Substitutions in a minibinder against the histone acetyltransferase HPA2

The surface that this binder covers on HPA2, a histone acetyltransferase from Pseudomonadota, is made of helical stretches and their adjoining loops. Exposed leucines and a proline lie among charged and polar side chains, and the 67-residue binder lays two helices across them. Every structure and binding outcome described here comes from computation, not from experiment.

Target sequence: MNDAPEHDGTPDNLPDIEFQSPGRFSVHNPDSELPAPPTWEPAPFQLGAHSQLERFSDPETARAHALALMQQAARSLSLYSPDLEPWLYNYASIQDACTRLLLRHPQNRLRILVRDSSRAIKEGHRLLNLSRRLSSNCHIRLLNPDYPNPEQAFLLADQSGLLLRTEPAIPAGHTHYNDPGRVRQLQAQFDQAWDTSLSDPDLRSFLL

Starting binder sequence: GEAEAEQEAKDKSELEWYRSTEKELREDLEGAEDEEDREAVAKILKELRANMRKFLARVRRRRRRSQ

Backbone model:
Amino acid sequence: MNDAPEHDGTPDNLPDIEFQSPGRFSVHNPDSELPAPPTWEPAPFQLGAHSQLERFSDPETARAHALALMQQAARSLSLYSPDLEPWLYNYASIQDACTRLLLRHPQNRLRILVRDSSRAIKEGHRLLNLSRRLSSNCHIRLLNPDYPNPEQAFLLADQSGLLLRTEPAIPAGHTHYNDPGRVRQLQAQFDQAWDTSLSDPDLRSFLL
Amino acid sequence: GEAEAEQEAKDKSELEWYRSTEKELREDLEGAEDEEDREAVAKILKELRANMRKFLARVRRRRRRSQ
């Protein structure tokens, strides 16, 4: 007996859903029911200039802020994450933004600290692949459990921007595009964690 | 003077970075196991080579001006 796949109908959260209804609707493009790769625009705020705090509570908005920060960074990105957060960062647009940054100048850097590398290694992750391909400019290390590294997640862009989620299990958080004081504080925390980080044998094996 | 020597050292270091990075990407391209990985590496390598050409052109213009 053949199980008929049940379409939930509308995946209302997908971007770029086109709707045309000249007396017949919704069936204009039957192949559009297939899951498309996620596409989204970066959030429309300028790194180094936009002063208002931007709160978010949903994954799509978090991705838009992350992309905006990564596309606009000119020198450095620092990423502090429990497991590289595939729902937020494992996308071609994110990888492309990071790649362009790293290829702009030999001193540009993406540094990644993770609490756990095993998910990214097992499932694959575009930023892990990038760290292998551009290993002199993109580095990933394991947080040292012997140090009090707070359980939070954040991304720092240059000396100006941050995306912070104080509870990494949920997508909610906030973004500052121009808060150099807060960025300095988190950068100091990141740099201390970086300096005490561990060489992960599983990461080393993958990166060779 | 010293500004020129410092610029030449930066140019040398930047060229070494391009050469080393290109070599590693070429090896990754040769070792790629599937088409998606091959395309990702090829895209990076193409952008690196374009940036390298711009860098070398800038170095050549500087050398012509100092002759």

Each mutant is made from the baseline, the best design so far, and is compared with it. Substitutions are always in the binder.

D28T replaces an aspartate in the binder's first helix that only grazes the target's Arg133. Compared with the baseline, it produces looser predicted binding. Thr28 finds no lasting partner, and the binder's Trp17 loses the target's Leu103, although new contacts form with the target's Leu134 and Ser135. A negative charge near the arginine may help even without close contact.

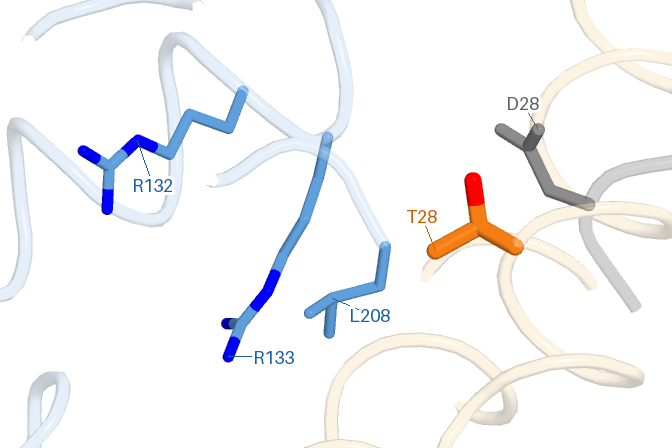
D28T beside the target's Arg132 and Arg133, with the old side chain in gray, the new one in orange and target residues in blue. Only one of the repeated predictions is pictured each time, with dashes for its possible hydrogen bonds; the text goes by what most predictions agree on, which may be fewer bonds.

K46R/E47M changes neighbours in the second helix: Lys46 has no stable contact, and Glu47 rests against the target's Leu103. This mutant is predicted to outperform the baseline and takes its place. Arg46 still has no partner, while Met47 lies against the target's Thr99 and Arg100. A flexible, nonpolar side chain plausibly suits the threonine's methyl group and the arginine's hydrocarbon stem, though the two substitutions are not tested separately.

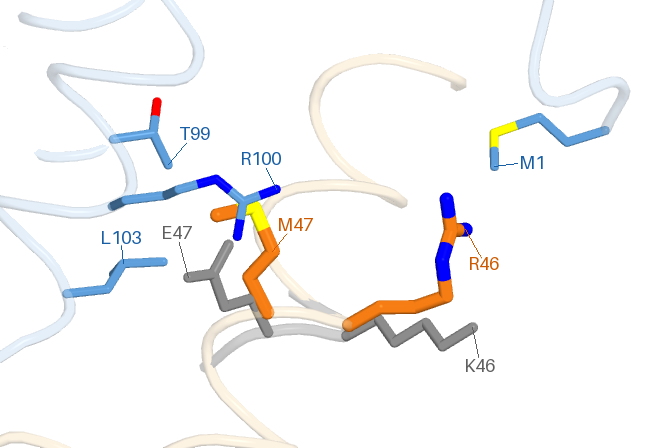
K46R/E47M with the target's Thr99, Arg100 and Leu103.

K43N/R46A alters Lys43, which forms a salt bridge with the target's Asp96, and the unengaged Arg46. If these substitutions were made, binding would probably be compromised. The binder shifts, Asn43 merely brushes the target's Ser26, and Ala46 makes no steady contact. Losing the salt bridge is a likely cause, but the change at position 46 could contribute.

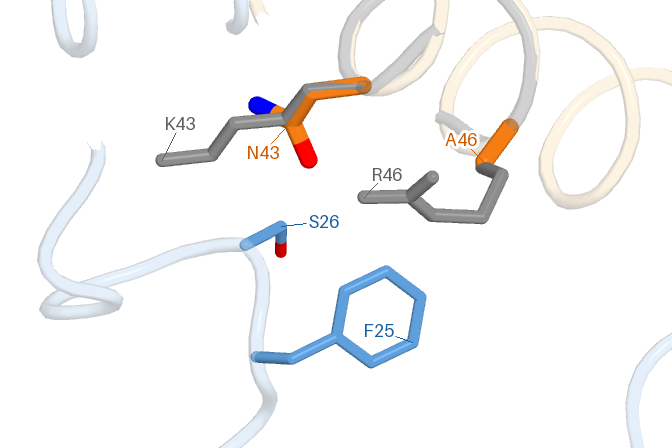
K43N/R46A near the target's Phe25 and Ser26, with the old binder laid onto the new pose.

W17F changes a first-helix tryptophan that sits against the target's Leu103, Pro106 and Asn137 and hydrogen-bonds to that asparagine. With it in place, predicted binding falls sharply. The model cannot position this mutant reliably, so there are no new contacts to interpret. Phenylalanine is smaller and lacks the ring NH, which suggests that aromatic character alone is not enough here.

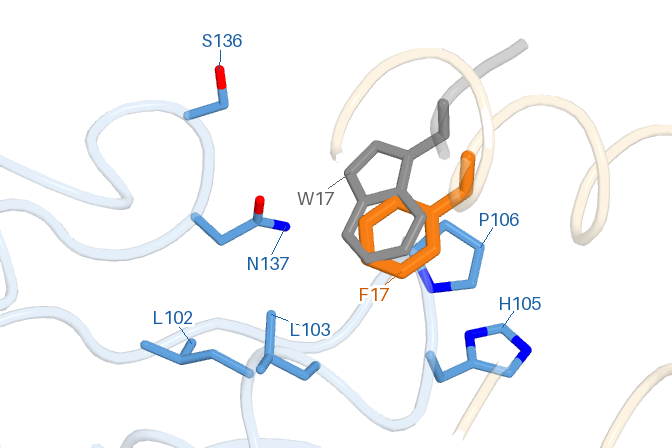
W17F with the target's Leu103, His105, Pro106 and Asn137.

E14Q acts one helical turn earlier, where Glu14 leans on the target's Pro106. It produces tighter predicted binding and joins the baseline. Gln14 keeps the proline contact and adds a hydrogen bond to the backbone of the target's Arg104. An amide can donate a hydrogen bond to a backbone carbonyl, as a charged carboxylate cannot, which may explain the gain. Farther along, the binder's Asp28 now settles against the target's Arg133 in a salt bridge.

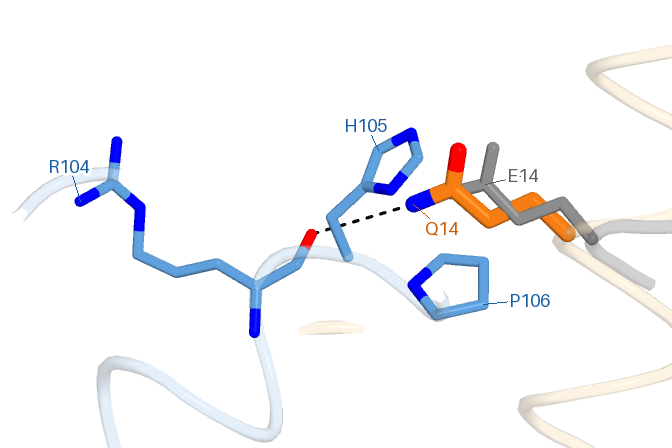
E14Q with the target's Arg104, His105 and Pro106.

I44L swaps a second-helix isoleucine, nestled among the target's Thr99, Arg133 and Leu134, for its isomer. The mutant is expected to underperform the baseline. Leu44 keeps the first two partners but misses Leu134. The side chains have the same volume and branch at different points, so shape is the probable issue.

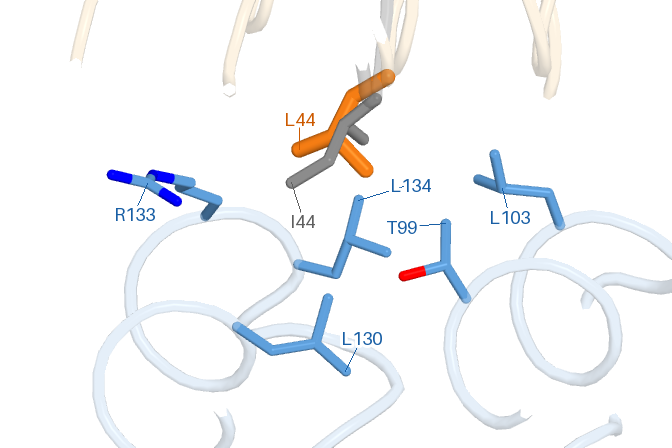
I44L with the target's Thr99, Leu103, Arg133 and Leu134.

M47R puts a positive charge where Met47 covers the target's Thr99 and Arg100. Were it made, binding would probably be severely compromised. Arg47 forms a salt bridge with the target's Asp96 and touches its Leu103, but it also lies against the like-charged Arg100 and leaves Thr99. The binder's Asp28 loses the target's Arg133 as well. Repulsion and altered packing seem to outweigh the new ion pair.

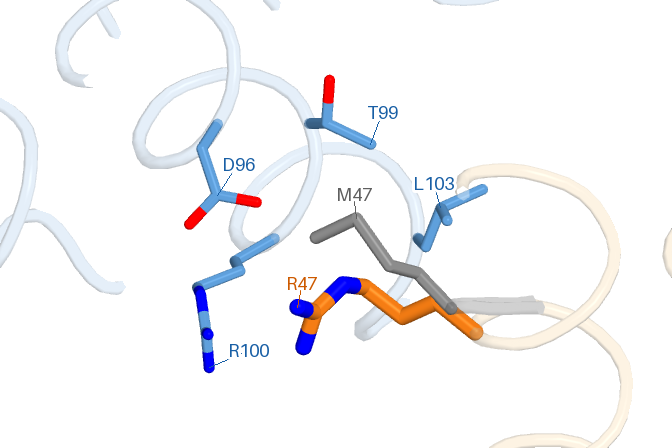
M47R with the target's Asp96, Thr99, Arg100 and Leu103.

T21L replaces a first-helix threonine that hardly reaches the target's Leu134. With it in place, predicted binding rises, and the substitution is carried forward. Leu21 presses against Leu134, probably because a longer, nonpolar side chain can close the gap. The binder also shifts, and its Tyr18 gains a hydrogen bond to the backbone of the target's Arg104. In exchange, the binder's Trp17 gives up its hydrogen bond to the target's Asn137, and its Ile44 leaves the target's Leu134, so neither contact appears indispensable.

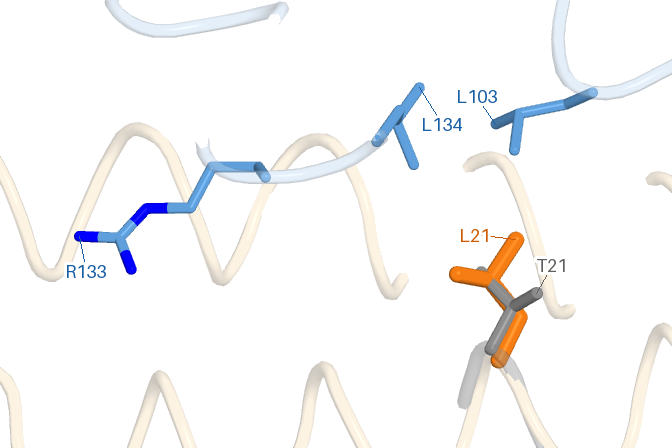
T21L with the target's Leu103, Arg133 and Leu134.

L21A trims that leucine, now in contact with the target's Leu134, to a methyl group. It produces looser binding in the model. Ala21 holds no steady contact and the pose moves again. The binder's Trp17 and Ile44 recover the partners they had just lost, but Trp17 leaves the target's His105 and the Tyr18 hydrogen bond to the target's Arg104 disappears. Position 21 apparently needs enough reach to meet the target.

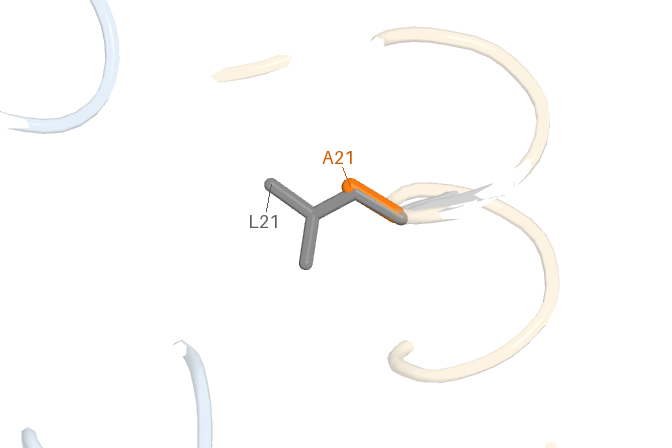
L21A, with the old binder laid onto the new pose and no target residue near enough to draw.

D37E lengthens a second-helix aspartate that forms a salt bridge with the target's Arg133. This mutant roughly matches the baseline in predicted binding and is not adopted. Glu37 preserves the bridge and also lies along the arginine. The charge seems to matter more than the length of its tether.

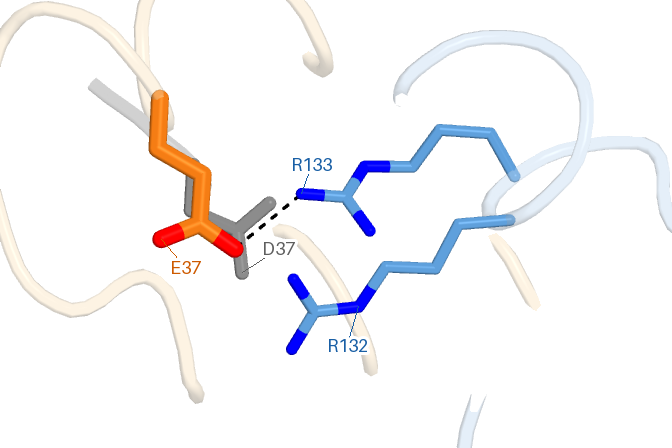
D37E with the target's Arg132 and Arg133.

M47V places a short, branched residue where methionine spans the target's Thr99 and Arg100. If it were made, binding would probably suffer. Val47 touches the target's Arg100 and Leu103 but not Thr99, and the binder's Asn51 no longer rests against Leu103. Being nonpolar is apparently insufficient, and methionine's reach may count too.

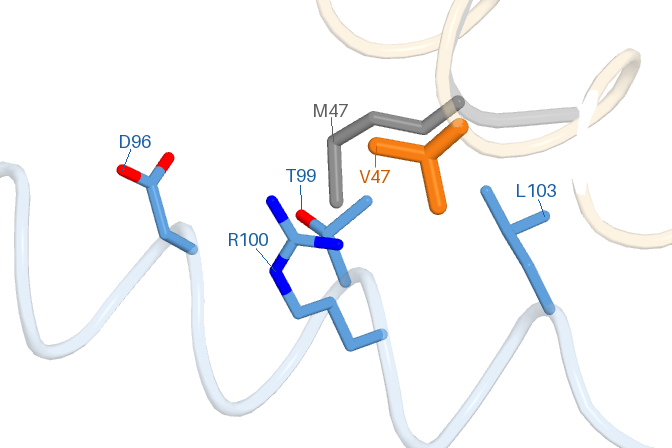
M47V with the target's Asp96, Thr99, Arg100 and Leu103.

L21M/M47I changes both Leu21, which meets the target's Leu134, and Met47, which meets its Thr99 and Arg100. With the pair in place, predicted binding falls. Met21 only skims the target's Leu103 and Leu134, whereas Ile47 keeps both of methionine's partners and adds Leu103. The binder also loses the Asp28 salt bridge and the Val41 contact with the target's Arg133. The slacker fit at position 21 may be responsible, but neither substitution is isolated.

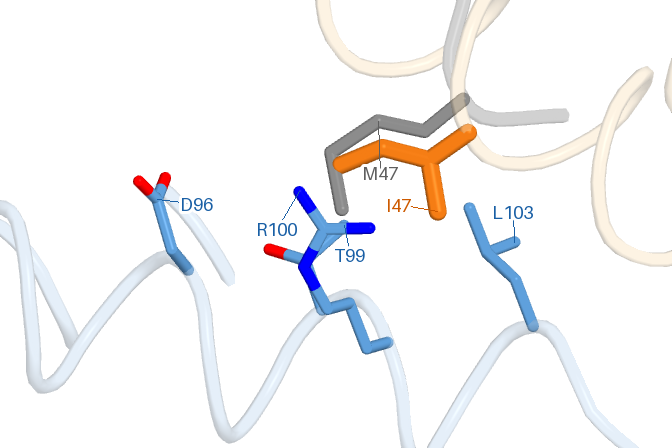
M47I from this double mutant, with the target's Asp96, Thr99, Arg100 and Leu103.

K54R exchanges positive residues at a second-helix position with no stable target contact. It produces about equivalent predicted binding, and the baseline stands. Although the pose shifts, Arg54 finds no partner either, as might be expected for a conservative change outside the interface.

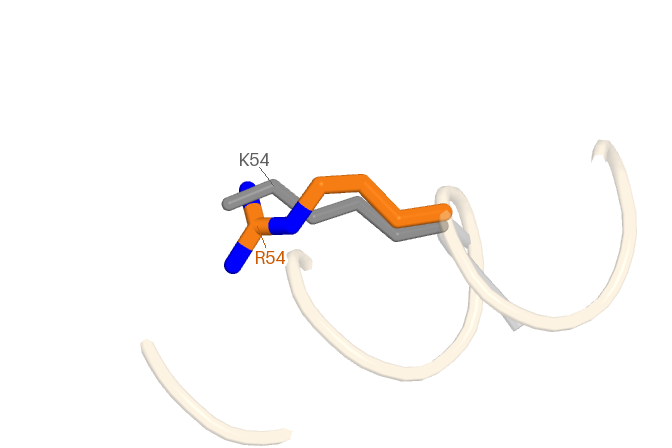
K54R, with no target residue near enough to draw.

L21W puts the largest side chain where Leu21 meets the target's Leu134. The mutant is predicted to underperform the baseline by a wide margin. No trustworthy bound arrangement emerges, so the cause is uncertain. The rigid, fused rings may simply be the wrong shape for this space.

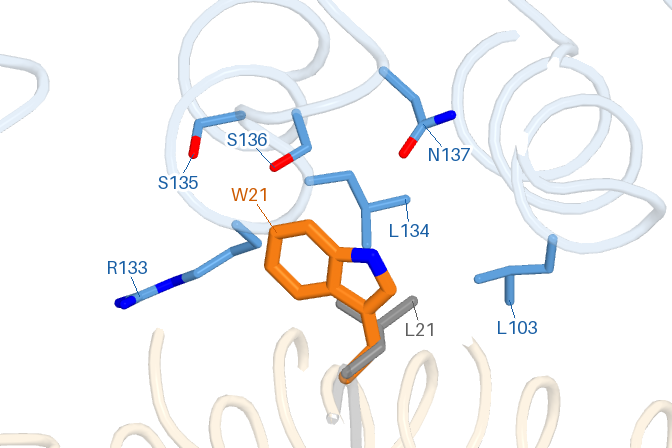
L21W laid onto the earlier design's pose, with the target's Leu103, Leu134, Ser136 and Asn137.

L48H replaces a second-helix leucine that lies against the target's Leu103. If it were made, binding would probably be badly compromised. His48 makes only glancing contact there, although the binder's Ile44 and Met47 now touch that leucine. The binder's Tyr18 loses its hydrogen bonds to the backbone of the target's Leu103 and Arg104, and its Asp28 loses the salt bridge to the target's Arg133. A flat, polar ring is likely a poor partner for this greasy spot.

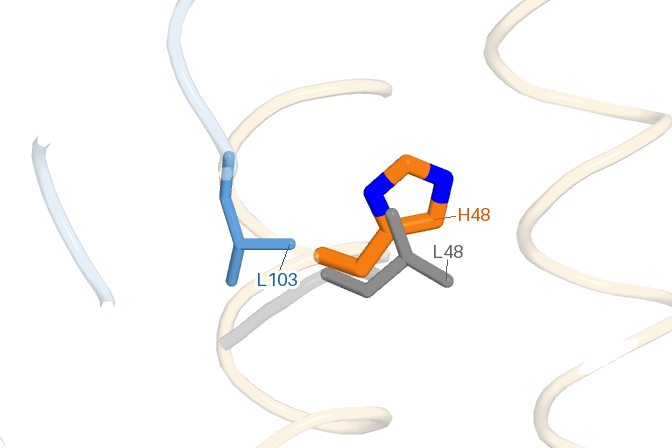
L48H with the target's Leu103.

Q14S/M47L alters Gln14, which touches the target's Pro106 and hydrogen-bonds to its Arg104 backbone, along with Met47, which covers its Thr99 and Arg100. With both in place, predicted binding drops steeply. Ser14 loses the hydrogen bond and scarcely reaches the proline, while Leu47 trades the target's Thr99 for Leu103. The binder's Tyr18 backbone contacts and Asp28 salt bridge go too. Serine is probably too short, but the loss cannot be divided between the substitutions.

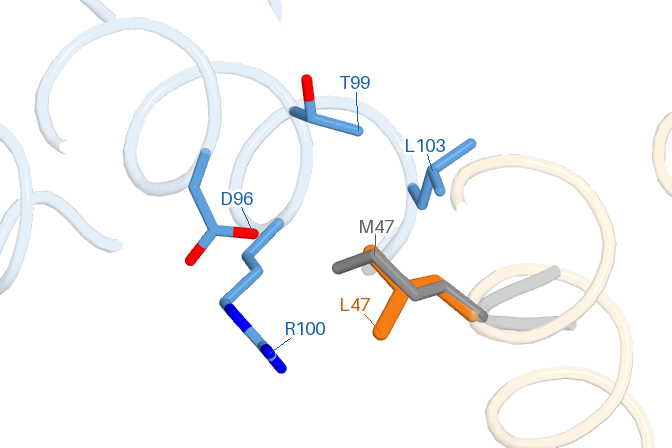
M47L from this double mutant, with the target's Thr99, Arg100 and Leu103 and the old binder laid onto the new pose.

W17K/N51E changes Trp17, which spans the target's Leu103, His105 and Pro106, and Asn51, which touches Leu103 and hydrogen-bonds to its backbone. The pair produces looser predicted binding. Lys17 retains only the proline, and Glu51 lies against the target's Leu103 and Arg104 without the hydrogen bond. The binder's Asp28 salt bridge and Val41 contact with the target's Arg133 also vanish. Losing the broad ring, the amide donor or both could account for the result.

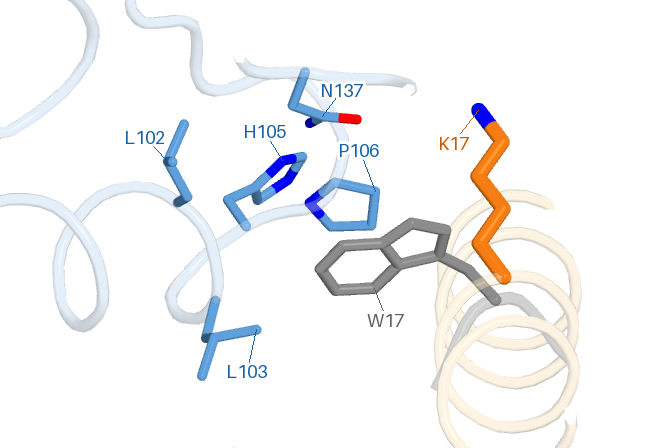
W17K from this double mutant, with the target's Leu103, His105, Pro106 and Asn137.

L21Y sets a tyrosine where Leu21 meets the target's Leu134. This mutant about matches the baseline in predicted binding, so leucine stays. In a shifted pose, Tyr21 touches the target's Leu103, Leu134 and Ser136 and hydrogen-bonds to the backbone of Leu134, Ser136 and Asn137, as well as to the Asn137 side chain. The richer contacts do not explain the level outcome, though the cost of removing water from polar groups may offset them. They do indicate that an aromatic ring can fit here.

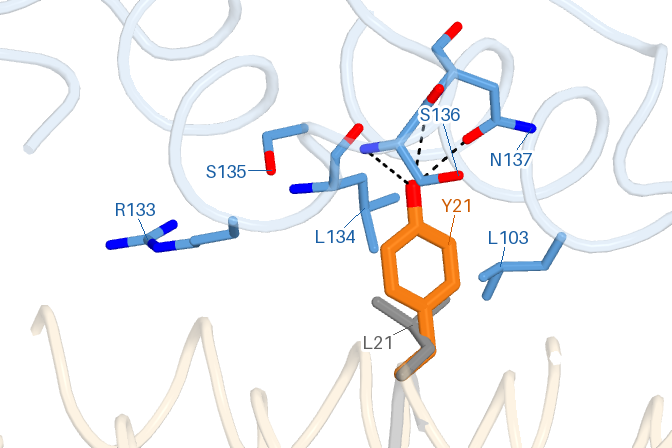
L21Y with the target's Leu103, Leu134, Ser136 and Asn137, and the old binder laid onto the new pose.

The best design overall carries E14Q/T21L/K46R/E47M. It is predicted to bind far better than the starting binder, and its interface is modelled with confidence.

Final binder sequence: GEAEAEQEAKDKSQLEWYRSLEKELREDLEGAEDEEDREAVAKILRMLRANMRKFLARVRRRRRRSQ

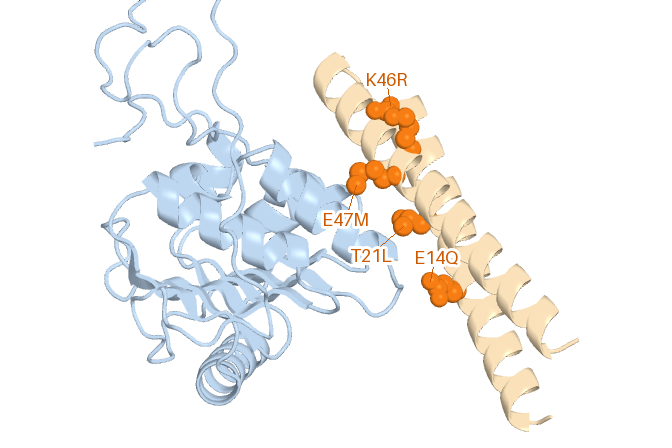
The final complex, with the target in pale blue, the binder in pale orange and the side chains that differ from the start as orange spheres.

The predictions favor a binder that covers the target's Leu103 and Leu134 with well-fitted, largely nonpolar side chains: tryptophan at binder position 17, leucine or tyrosine at 21, and leucine at 48. Beside them, isoleucine at 44 and methionine at 47 suit the target's Thr99 and the flanking arginines. The exposed backbone of the target's Leu103 and Arg104 is served by hydrogen-bond donors, the binder's Gln14, Tyr18 and Asn51. Around the edge, the predictions favor acidic residues at 28 and 37 facing the target's Arg133, and probably lysine at 43 facing its Asp96. They disfavor a positive charge at 47 beside the target's Arg100, histidine at 48, a smaller ring at 17, and either alanine or tryptophan at 21.